The target is a Brassica transcription elongation factor TFIIS/CRSP70 N-terminal sub-type domain-containing protein.

Target sequence: MKSWGFYHSSNPKPPERINKRRKNKMKDLIDAAIKSTRSPSGVDRCVDLLIRLKSLSLSVKDILYFSKSIFKLETLRRHRNPKIREVSQSLFTSLLKTLYSQ

Starting nanobody, numbered sequentially: QVQLQESGGGLVQAGGSLRLSCAVSGSLFSVLNFGWYRQAPGKQREFVASITDDGSTNYRDSVKGRFTISRDNAKNTVYLQMNSLKPEDTAVYYCNAYYNFPFLNNYLLEYWGQGTQVTVSS

The two are predicted to dock like this:
């Protein structure tokens, strides 16, 4: 049997907390993009946040883990503002490309 | 990459029980949904049971009350407990991992195991 008392009691919580922070930052980024669409002055911020999301080159694992959050962005593909529509459509196309390249 | 390996099949008398296991490799177990399907010779593969990542289950009508799907996130394993087996349950049973993305053109992410034979004699 692999050990009983010593293997590790001591620690390993920090890596899990770091991973949770990264997950929270991703959700925060998505929520900020949605929130920025609530006013006309937020259009450029929304576009910047969506470009930032696209630049992360999300993996299949990321798409699965953040699926519910990514779903919140889906309506932006039909947003009134053409810049938001274009960037959000580009983002979703890149997500599909990742899934199809499985 | 996700790989699925079934075990626990075999030959059993009618009225008997078997438990199938599906070992799932990789880090995606907790976010995927799982199902069991079966295929008898010369027939189409048919749905048996499913379990979502949050534990919700669904069953083919003909197995309700006799079969129970479950998942153990600590062991990365999906189970199918099969009770009151009938000759009609004879088939190769396949484990399936899946996730549907309605907002991404209904893309269905799917992985399949190799199957395990279940034979129920009368």
């Amino acid at each position: 049997m692999k050990s009983w008392g010593f293997y590790h009691s001591s620690n390993p919580k920090p890596p899990e907390r770091i991973n949770k922070r990264r997950k929270n930052k991703m959700k925060d980024l998505i929520d900020a993009a949605i929130k920025s669409t609530r006013s006309p002055s937020g259009v450029d911020r929304c576009v910047d946040l969506l470009i930032r999301l696209k630049s992360l080159s999300l993996s299949v694992k990321d798409i699965l883990y953040f699926s519910k959050s990514i779903f919140k962005l889906e309506t932006l593909r039909r947003h009134r503002n053409p810049k938001i529509r274009e960037v959000s459509q580009s983002l979703f196309t890149s997500l599909l490309k990742t899934l199809y390249s499985q | 990459q996700v790989q699925l390996q079934e075990s626990g099949g075999g030959l059993v008398q009618a009225g008997g029980s078997l438990r199938l296991s599906c070992a799932v490799s990789g880090s995606l177990f907790s976010v995927l949904n799982f199902g069991w399907y079966r295929q008898a010779p010369g027939k189409q593969r048919e749905f048996v049971a499913s379990i979502t990542d949050d534990g919700s289950t669904n069953y083919r009508d003909s197995v309700k009350g006799r079969f129970t799907i479950s998942r153990d996130n600590a062991k990365n394993t999906v189970y199918l407990q099969m009770n009151s087996l009938k000759p009609e349950d004879t088939a190769v049973y396949y484990c399936n991992a899946y996730y549907n993305f309605p907002f991404l053109n209904n893309y269905l992410l799917e992985y399949w195991g190799q199957g395990t034979q279940v034979t129920v004699s009368s």

All structures and binding outcomes here are computed from models of the complex, not measured.

## Mutant 1

Y99G, N100L and N105G alter the binder's CDR3. Tyr99 rests against target Leu64 and hydrogen-bonds to Ser67, Asn100 has no steady contact, and Asn105 touches target Leu96. Assuming the binder acquires these substitutions, the complex is predicted to be far less stable. No reliable pose emerges; two glycines may leave the loop too flexible.

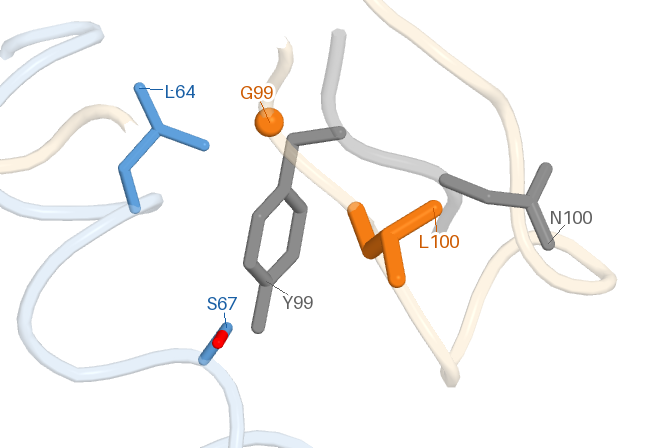
Y99G and N100L near target Leu64 and Ser67, with old side chains gray, new ones orange and target residues blue. The close-ups each come from a single predicted structure, whose polar contacts are dashed; the text goes by what most predictions agree on, which may be fewer bonds.

## Mutant 2

V31Q, F103M and Y107M replace three contact residues. Val31 touches target Leu64 and Tyr65, Phe103 lies against target Ser67, Ile70, Phe71 and Glu74, and Tyr107 meets target Leu99 and Tyr100. The takeaway: predicted binding deteriorates sharply.

Both methionines keep those neighbors, while Gln31 trades target Tyr65 for a hydrogen bond to the Lys61 backbone. The binder shifts, and Asn105 leaves target Leu96. Flexible methionines may fill these sites less well than rings.

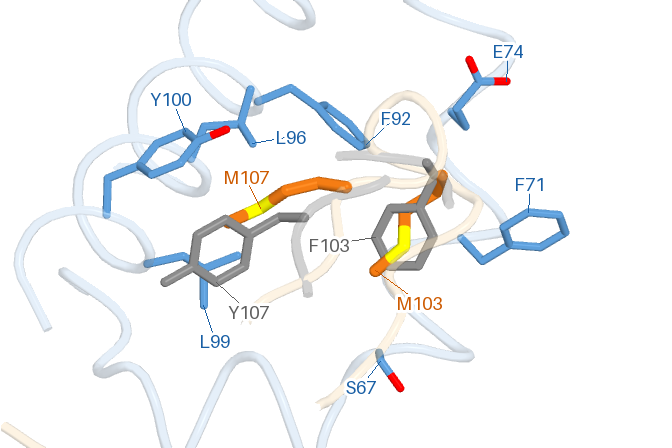
F103M and Y107M with target Phe71, Phe92, Leu99 and Tyr100.

## Mutant 3

S27R, S30R and L104D add charges. Ser27 hydrogen-bonds to target Lys61, Ser30 grazes target Tyr65, and Leu104 sits against target Phe92, Leu95 and Leu96. On evaluation, this binder is predicted to bind far more weakly than the running best. Its placement is uncertain. Aspartate probably suits the hydrophobic patch poorly, and Arg27 may repel target Lys61.

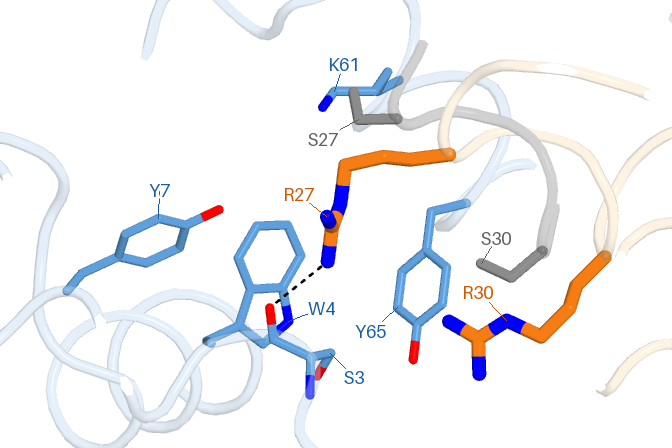
S27R and S30R near target Lys61 and Tyr65.

## Mutant 4

S30V, L104I and L109Y change the serine near target Tyr65, the leucine on the target's Phe92 patch, and a leucine touching target Leu64. With these substitutions, the complex is expected to be much less stable. The model finds no dependable pose. Branching at 104 or bulk at 109 could disturb the fit.

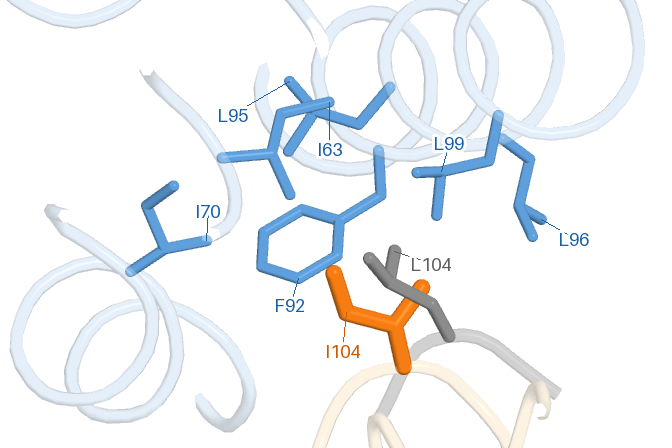
L104I, overlaid on the earlier pose, with target Phe92, Leu95 and Leu96.

## Mutant 5

L104M, N105L and Y111S replace both binder residues touching target Leu96, plus a tyrosine brushing target Gln102. The upshot is that modelled binding deteriorates greatly. New contacts cannot be assigned with confidence. The patch may need leucine's shape at 104, though that substitution is not isolated.

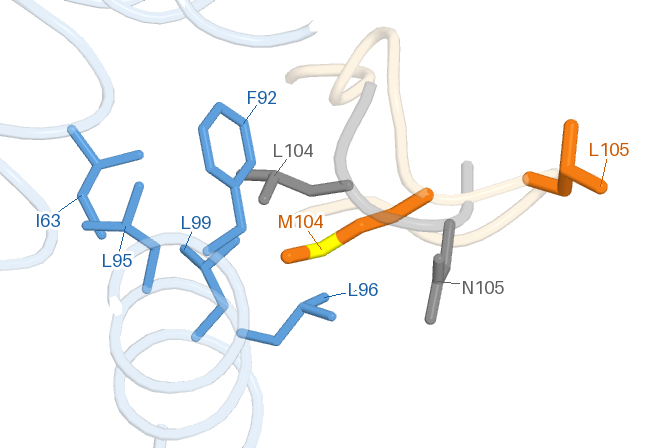
L104M and N105L, overlaid on the earlier pose, with target Phe92, Leu95 and Leu96.

## Mutant 6

V31L, Y99R and Y107F enlarge the valine on target Leu64 and Tyr65 and replace two tyrosines, which hydrogen-bond to target Ser67 and the target's Leu99 backbone, respectively. This binder is computed to bind more strongly than the running best, and all three substitutions carry forward.

In a shifted pose, Leu31 keeps both neighbors, Arg99 touches target Leu64, and Phe107 stays against target Leu99 and Tyr100. Both hydrogen bonds disappear, so they seem dispensable. Better hydrophobic packing may explain the gain, but no single substitution can be credited.

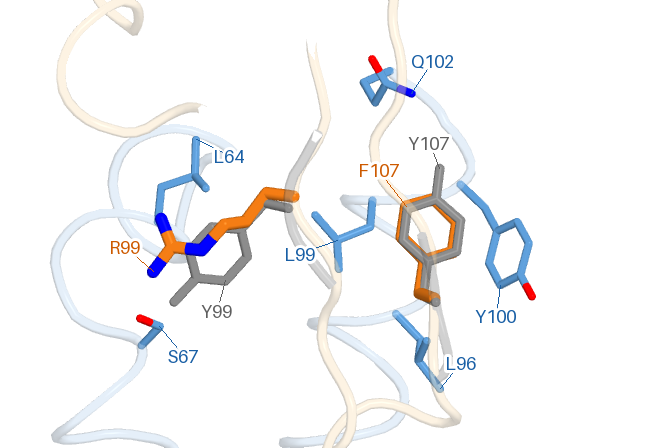
Y107F and Y99R with target Leu64, Ser67, Leu99 and Tyr100.

## Mutant 7

S27D, L32M and Y111I affect Ser27's hydrogen bond to target Lys61, Leu32's contact with target Leu64, and the hydrogen bond Tyr111 now makes to target Gln102. Assuming the binder takes these on, the modelled complex is less stable.

The pose moves, Asp27 forms a salt bridge with target Lys61, and Met32 keeps its contact, but Ile111 has no steady partner. That loss may outweigh the charge pair.

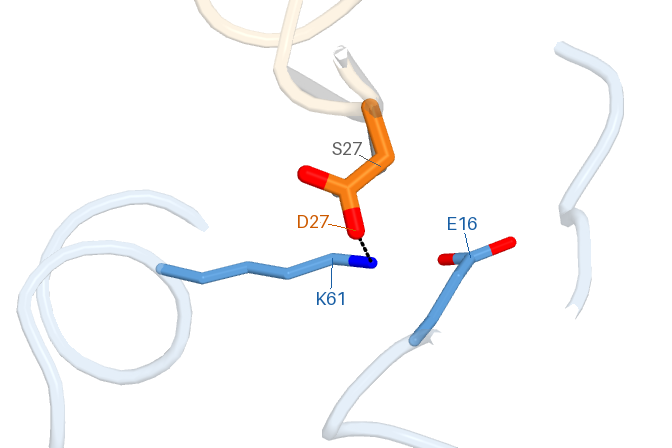
S27D near target Glu16 and Lys61, with the old binder overlaid on the new pose.

## Mutant 8

F103W, N105V and F107Q change the residues on target Phe71, Leu96 and Tyr100, respectively. Phe103's backbone also hydrogen-bonds to target Arg77. The takeaway: predicted binding falls steeply.

The binder repositions. Trp103 reaches target Ile63 and Phe92 but loses the backbone bond, Val105 disengages, and Gln107 only skims the surface. Leu104 loses target Phe92 and Leu95, suggesting that the larger ring crowds it out.

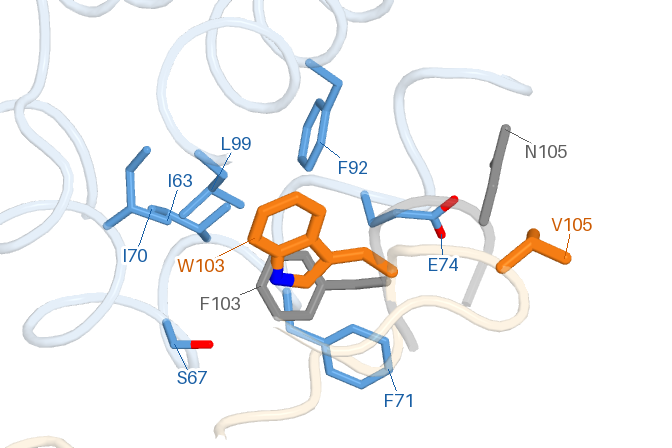
F103W and N105V with target Ile63, Ile70, Phe71 and Phe92.

## Mutant 9

L28F, R99N and L109I replace three residues surrounding target Leu64. Leu28 also touches target Lys61, and Leu109 target Gln102. On evaluation, this binder is expected to bind far more weakly than the running best.

All three still meet target Leu64 in an altered pose. Phe28 adds target Val60, while Ile109 loses target Gln102. These contacts do not explain so large a drop.

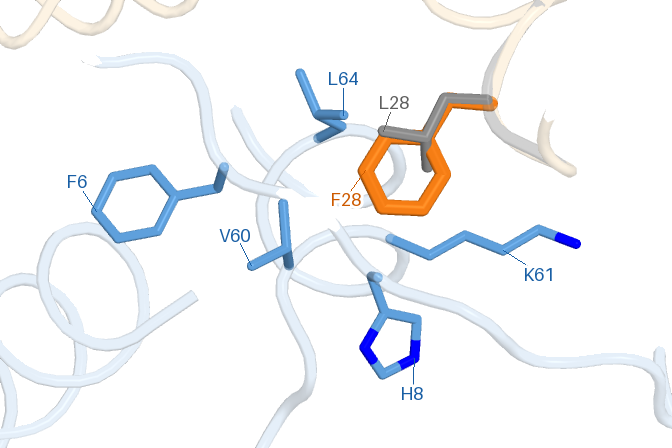
L28F near target Val60, Lys61 and Leu64, with the old binder overlaid on the new pose.

## Mutant 10

L28V, N33D and N100H shorten the leucine on target Lys61 and Leu64 and replace two asparagines without steady contacts. With these substitutions, the complex is predicted to be more stable, and this mutant becomes the running best.

Val28 keeps both neighbors, and neither Asp33 nor His100 gains a steady partner. The pose adjusts: Arg99 now hydrogen-bonds to target Ser67, and Leu109 reaches target Val60. The benefit may therefore be indirect, through how the loops sit.

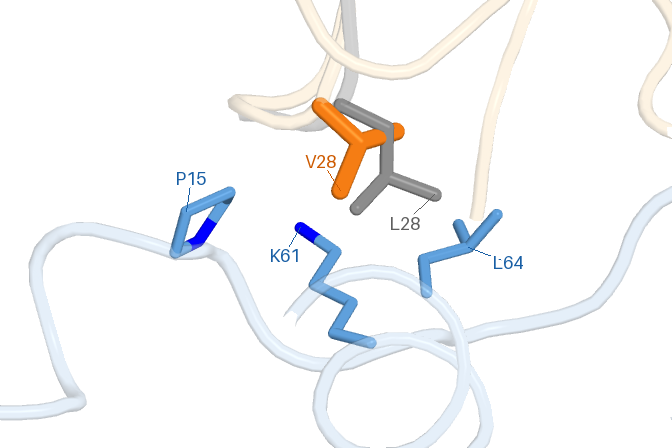
L28V near target Lys61 and Leu64, with the old binder overlaid on the new pose.

## Mutant 11

N105D, L109I and E110D come next to be compared with a related change; first, however, this mutant carries L104Y, N105L and Y111H. Leu104 and Asn105 share target Leu96, and Tyr111 hydrogen-bonds to target Gln102. In short, computed binding deteriorates severely. No trustworthy pose results; tyrosine may be too large and polar for Leu104's site.

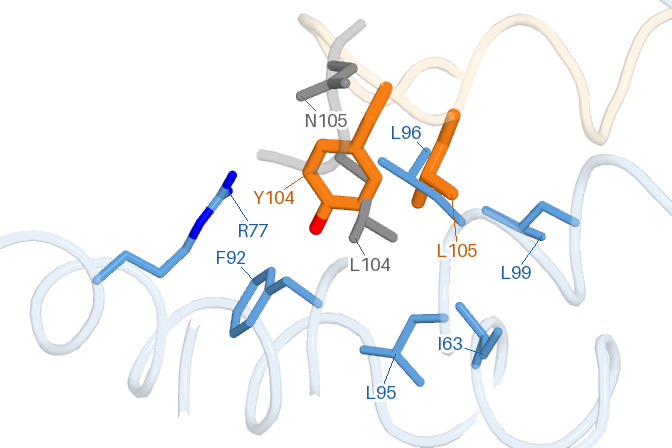
L104Y and N105L, overlaid on the earlier pose, with target Phe92, Leu95 and Leu96.

## Mutant 12

N105D, L109I and E110D change side-chain size little. Asn105 touches target Leu96, Leu109 spans target Val60, Leu64 and Gln102, and Glu110 has no steady contact. This binder is predicted to bind more weakly than the running best.

Asp105 adds a hydrogen bond to target Tyr100, and Asp110 brushes the target's N-terminus. Ile109 retains only target Leu64, suggesting that leucine's shape covers this surface better.

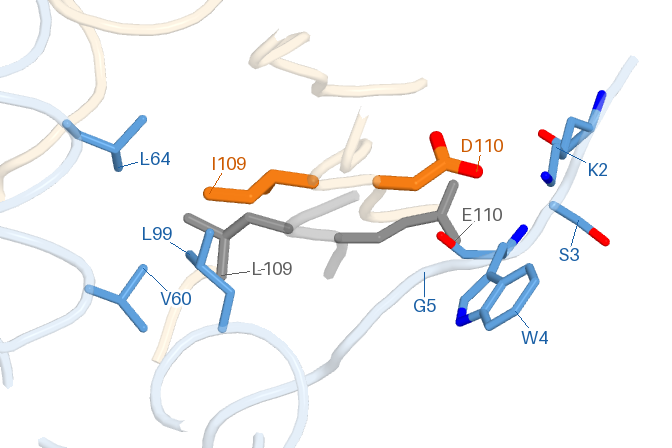
L109I and E110D with target Lys2, Trp4, Val60 and Leu64.

## Mutant 13

S27L, S50Y and L108M replace the serine bonded to target Lys61 and two residues without lasting contacts. Assuming the binder acquires them, the modelled complex is far less stable.

Leu27 loses the hydrogen bond and only grazes target Val60. As the binder shifts, Tyr50 meets target Phe6 and His100 meets target Tyr7, which apparently fails to compensate.

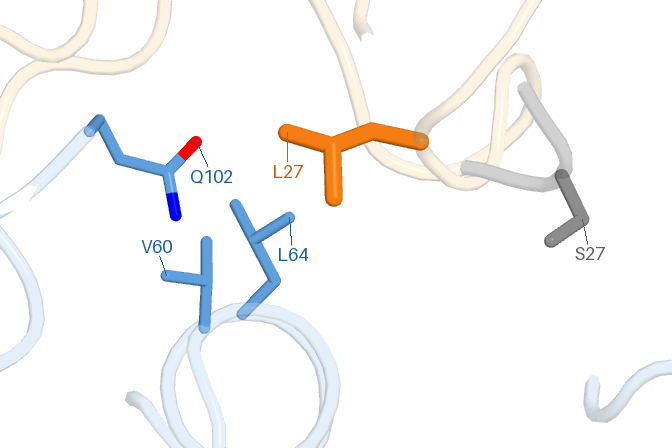
S27L with target Val60 and Leu64, with the old binder overlaid on the new pose.

## Mutant 14

S27T, T52Q and L109P change the partner of target Lys61, a CDR2 threonine with no steady contact, and the leucine spanning target Val60, Leu64 and Gln102. The takeaway: predicted binding deteriorates sharply. The pose is unresolved. Proline may both remove packing and distort CDR3.

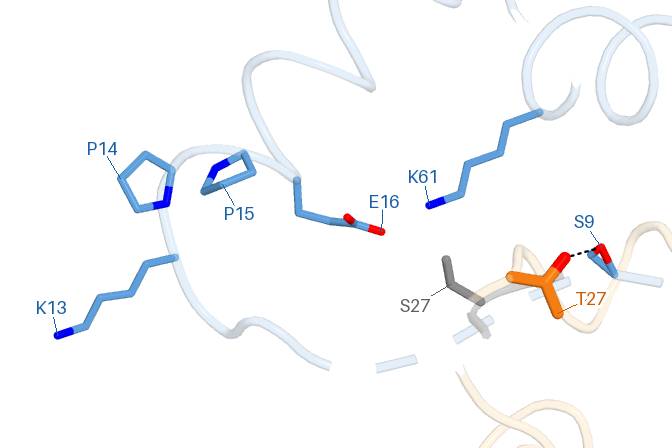
S27T near target Pro15, Glu16 and Lys61.

## Mutant 15

S27I, S56A and N105L replace the serine bonded to target Lys61, a CDR2 serine without a steady partner, and the asparagine on target Leu96. On evaluation, this binder is computed to bind more weakly than the running best.

Ile27 moves onto target Leu64, and Leu105 keeps its contact. In the shifted pose, Val28 loses target Leu64 and Leu104 loses target Leu95. The missing hydrogen bond may help position the binder.

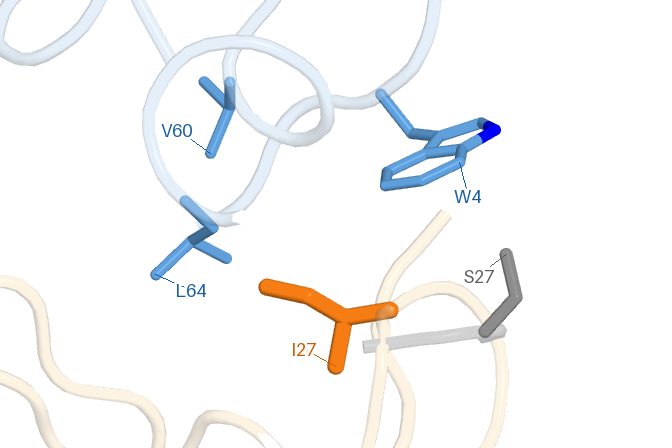
S27I with target Trp4, Val60 and Leu64, with the old binder overlaid on the new pose.

## Mutant 16

R99A, F107Y and E110R truncate the arginine on target Leu64 and Ser67, restore a hydroxyl beside target Leu99 and Tyr100, and reverse a charge that has no steady partner. With these substitutions, the complex is expected to be much less stable.

No reliable pose is found. The starting design accommodates Tyr107, so the lost side chain at 99 or the charge reversal seems the likelier cause.

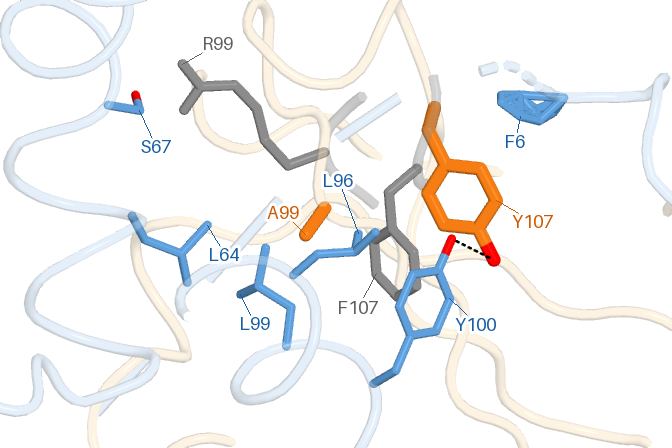
F107Y and R99A with target Leu64, Ser67, Leu99 and Tyr100.

## What the target wants

The best design overall is mutant 10, which carries L28V, V31L, N33D, Y99R, N100H and Y107F. Its interface is confidently modelled, and it is predicted to bind better than the starting nanobody.

Final sequence: QVQLQESGGGLVQAGGSLRLSCAVSGSVFSLLDFGWYRQAPGKQREFVASITDDGSTNYRDSVKGRFTISRDNAKNTVYLQMNSLKPEDTAVYYCNAYRHFPFLNNFLLEYWGQGTQVTVSS

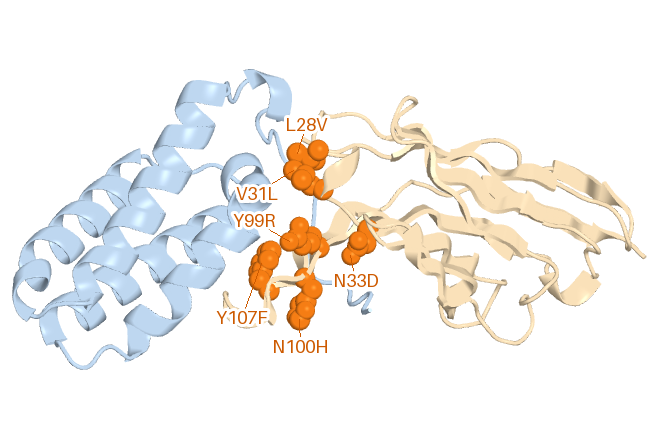
The final complex, with the target pale blue, the binder pale orange and side chains that differ from the start as orange spheres.

The predictions favor close hydrophobic coverage of the target's helices. Binder Val28, Leu31, Leu32, Phe101 and Leu109 surround target Leu64, joined by the long side chain of Arg99. Phe103 covers target Ile70 and Phe71 while its backbone bonds to target Arg77. Leu104 fits against target Phe92, Leu95 and Leu96, and Phe107 lays a ring on target Leu99 and Tyr100. At the edges, the favored design keeps hydrogen bonds from Ser27 to target Lys61 and from Tyr111 to target Gln102.

The predictions disfavor replacing Leu104, since every such mutant lacks a reliable pose. Mutants that replace Ser27, Phe103, Asn105, Leu109 or Tyr111, put a short side chain at 99, or remove the ring at 107 also fare worse, even when new contacts appear. Because substitutions come in groups, each of these preferences remains an inference.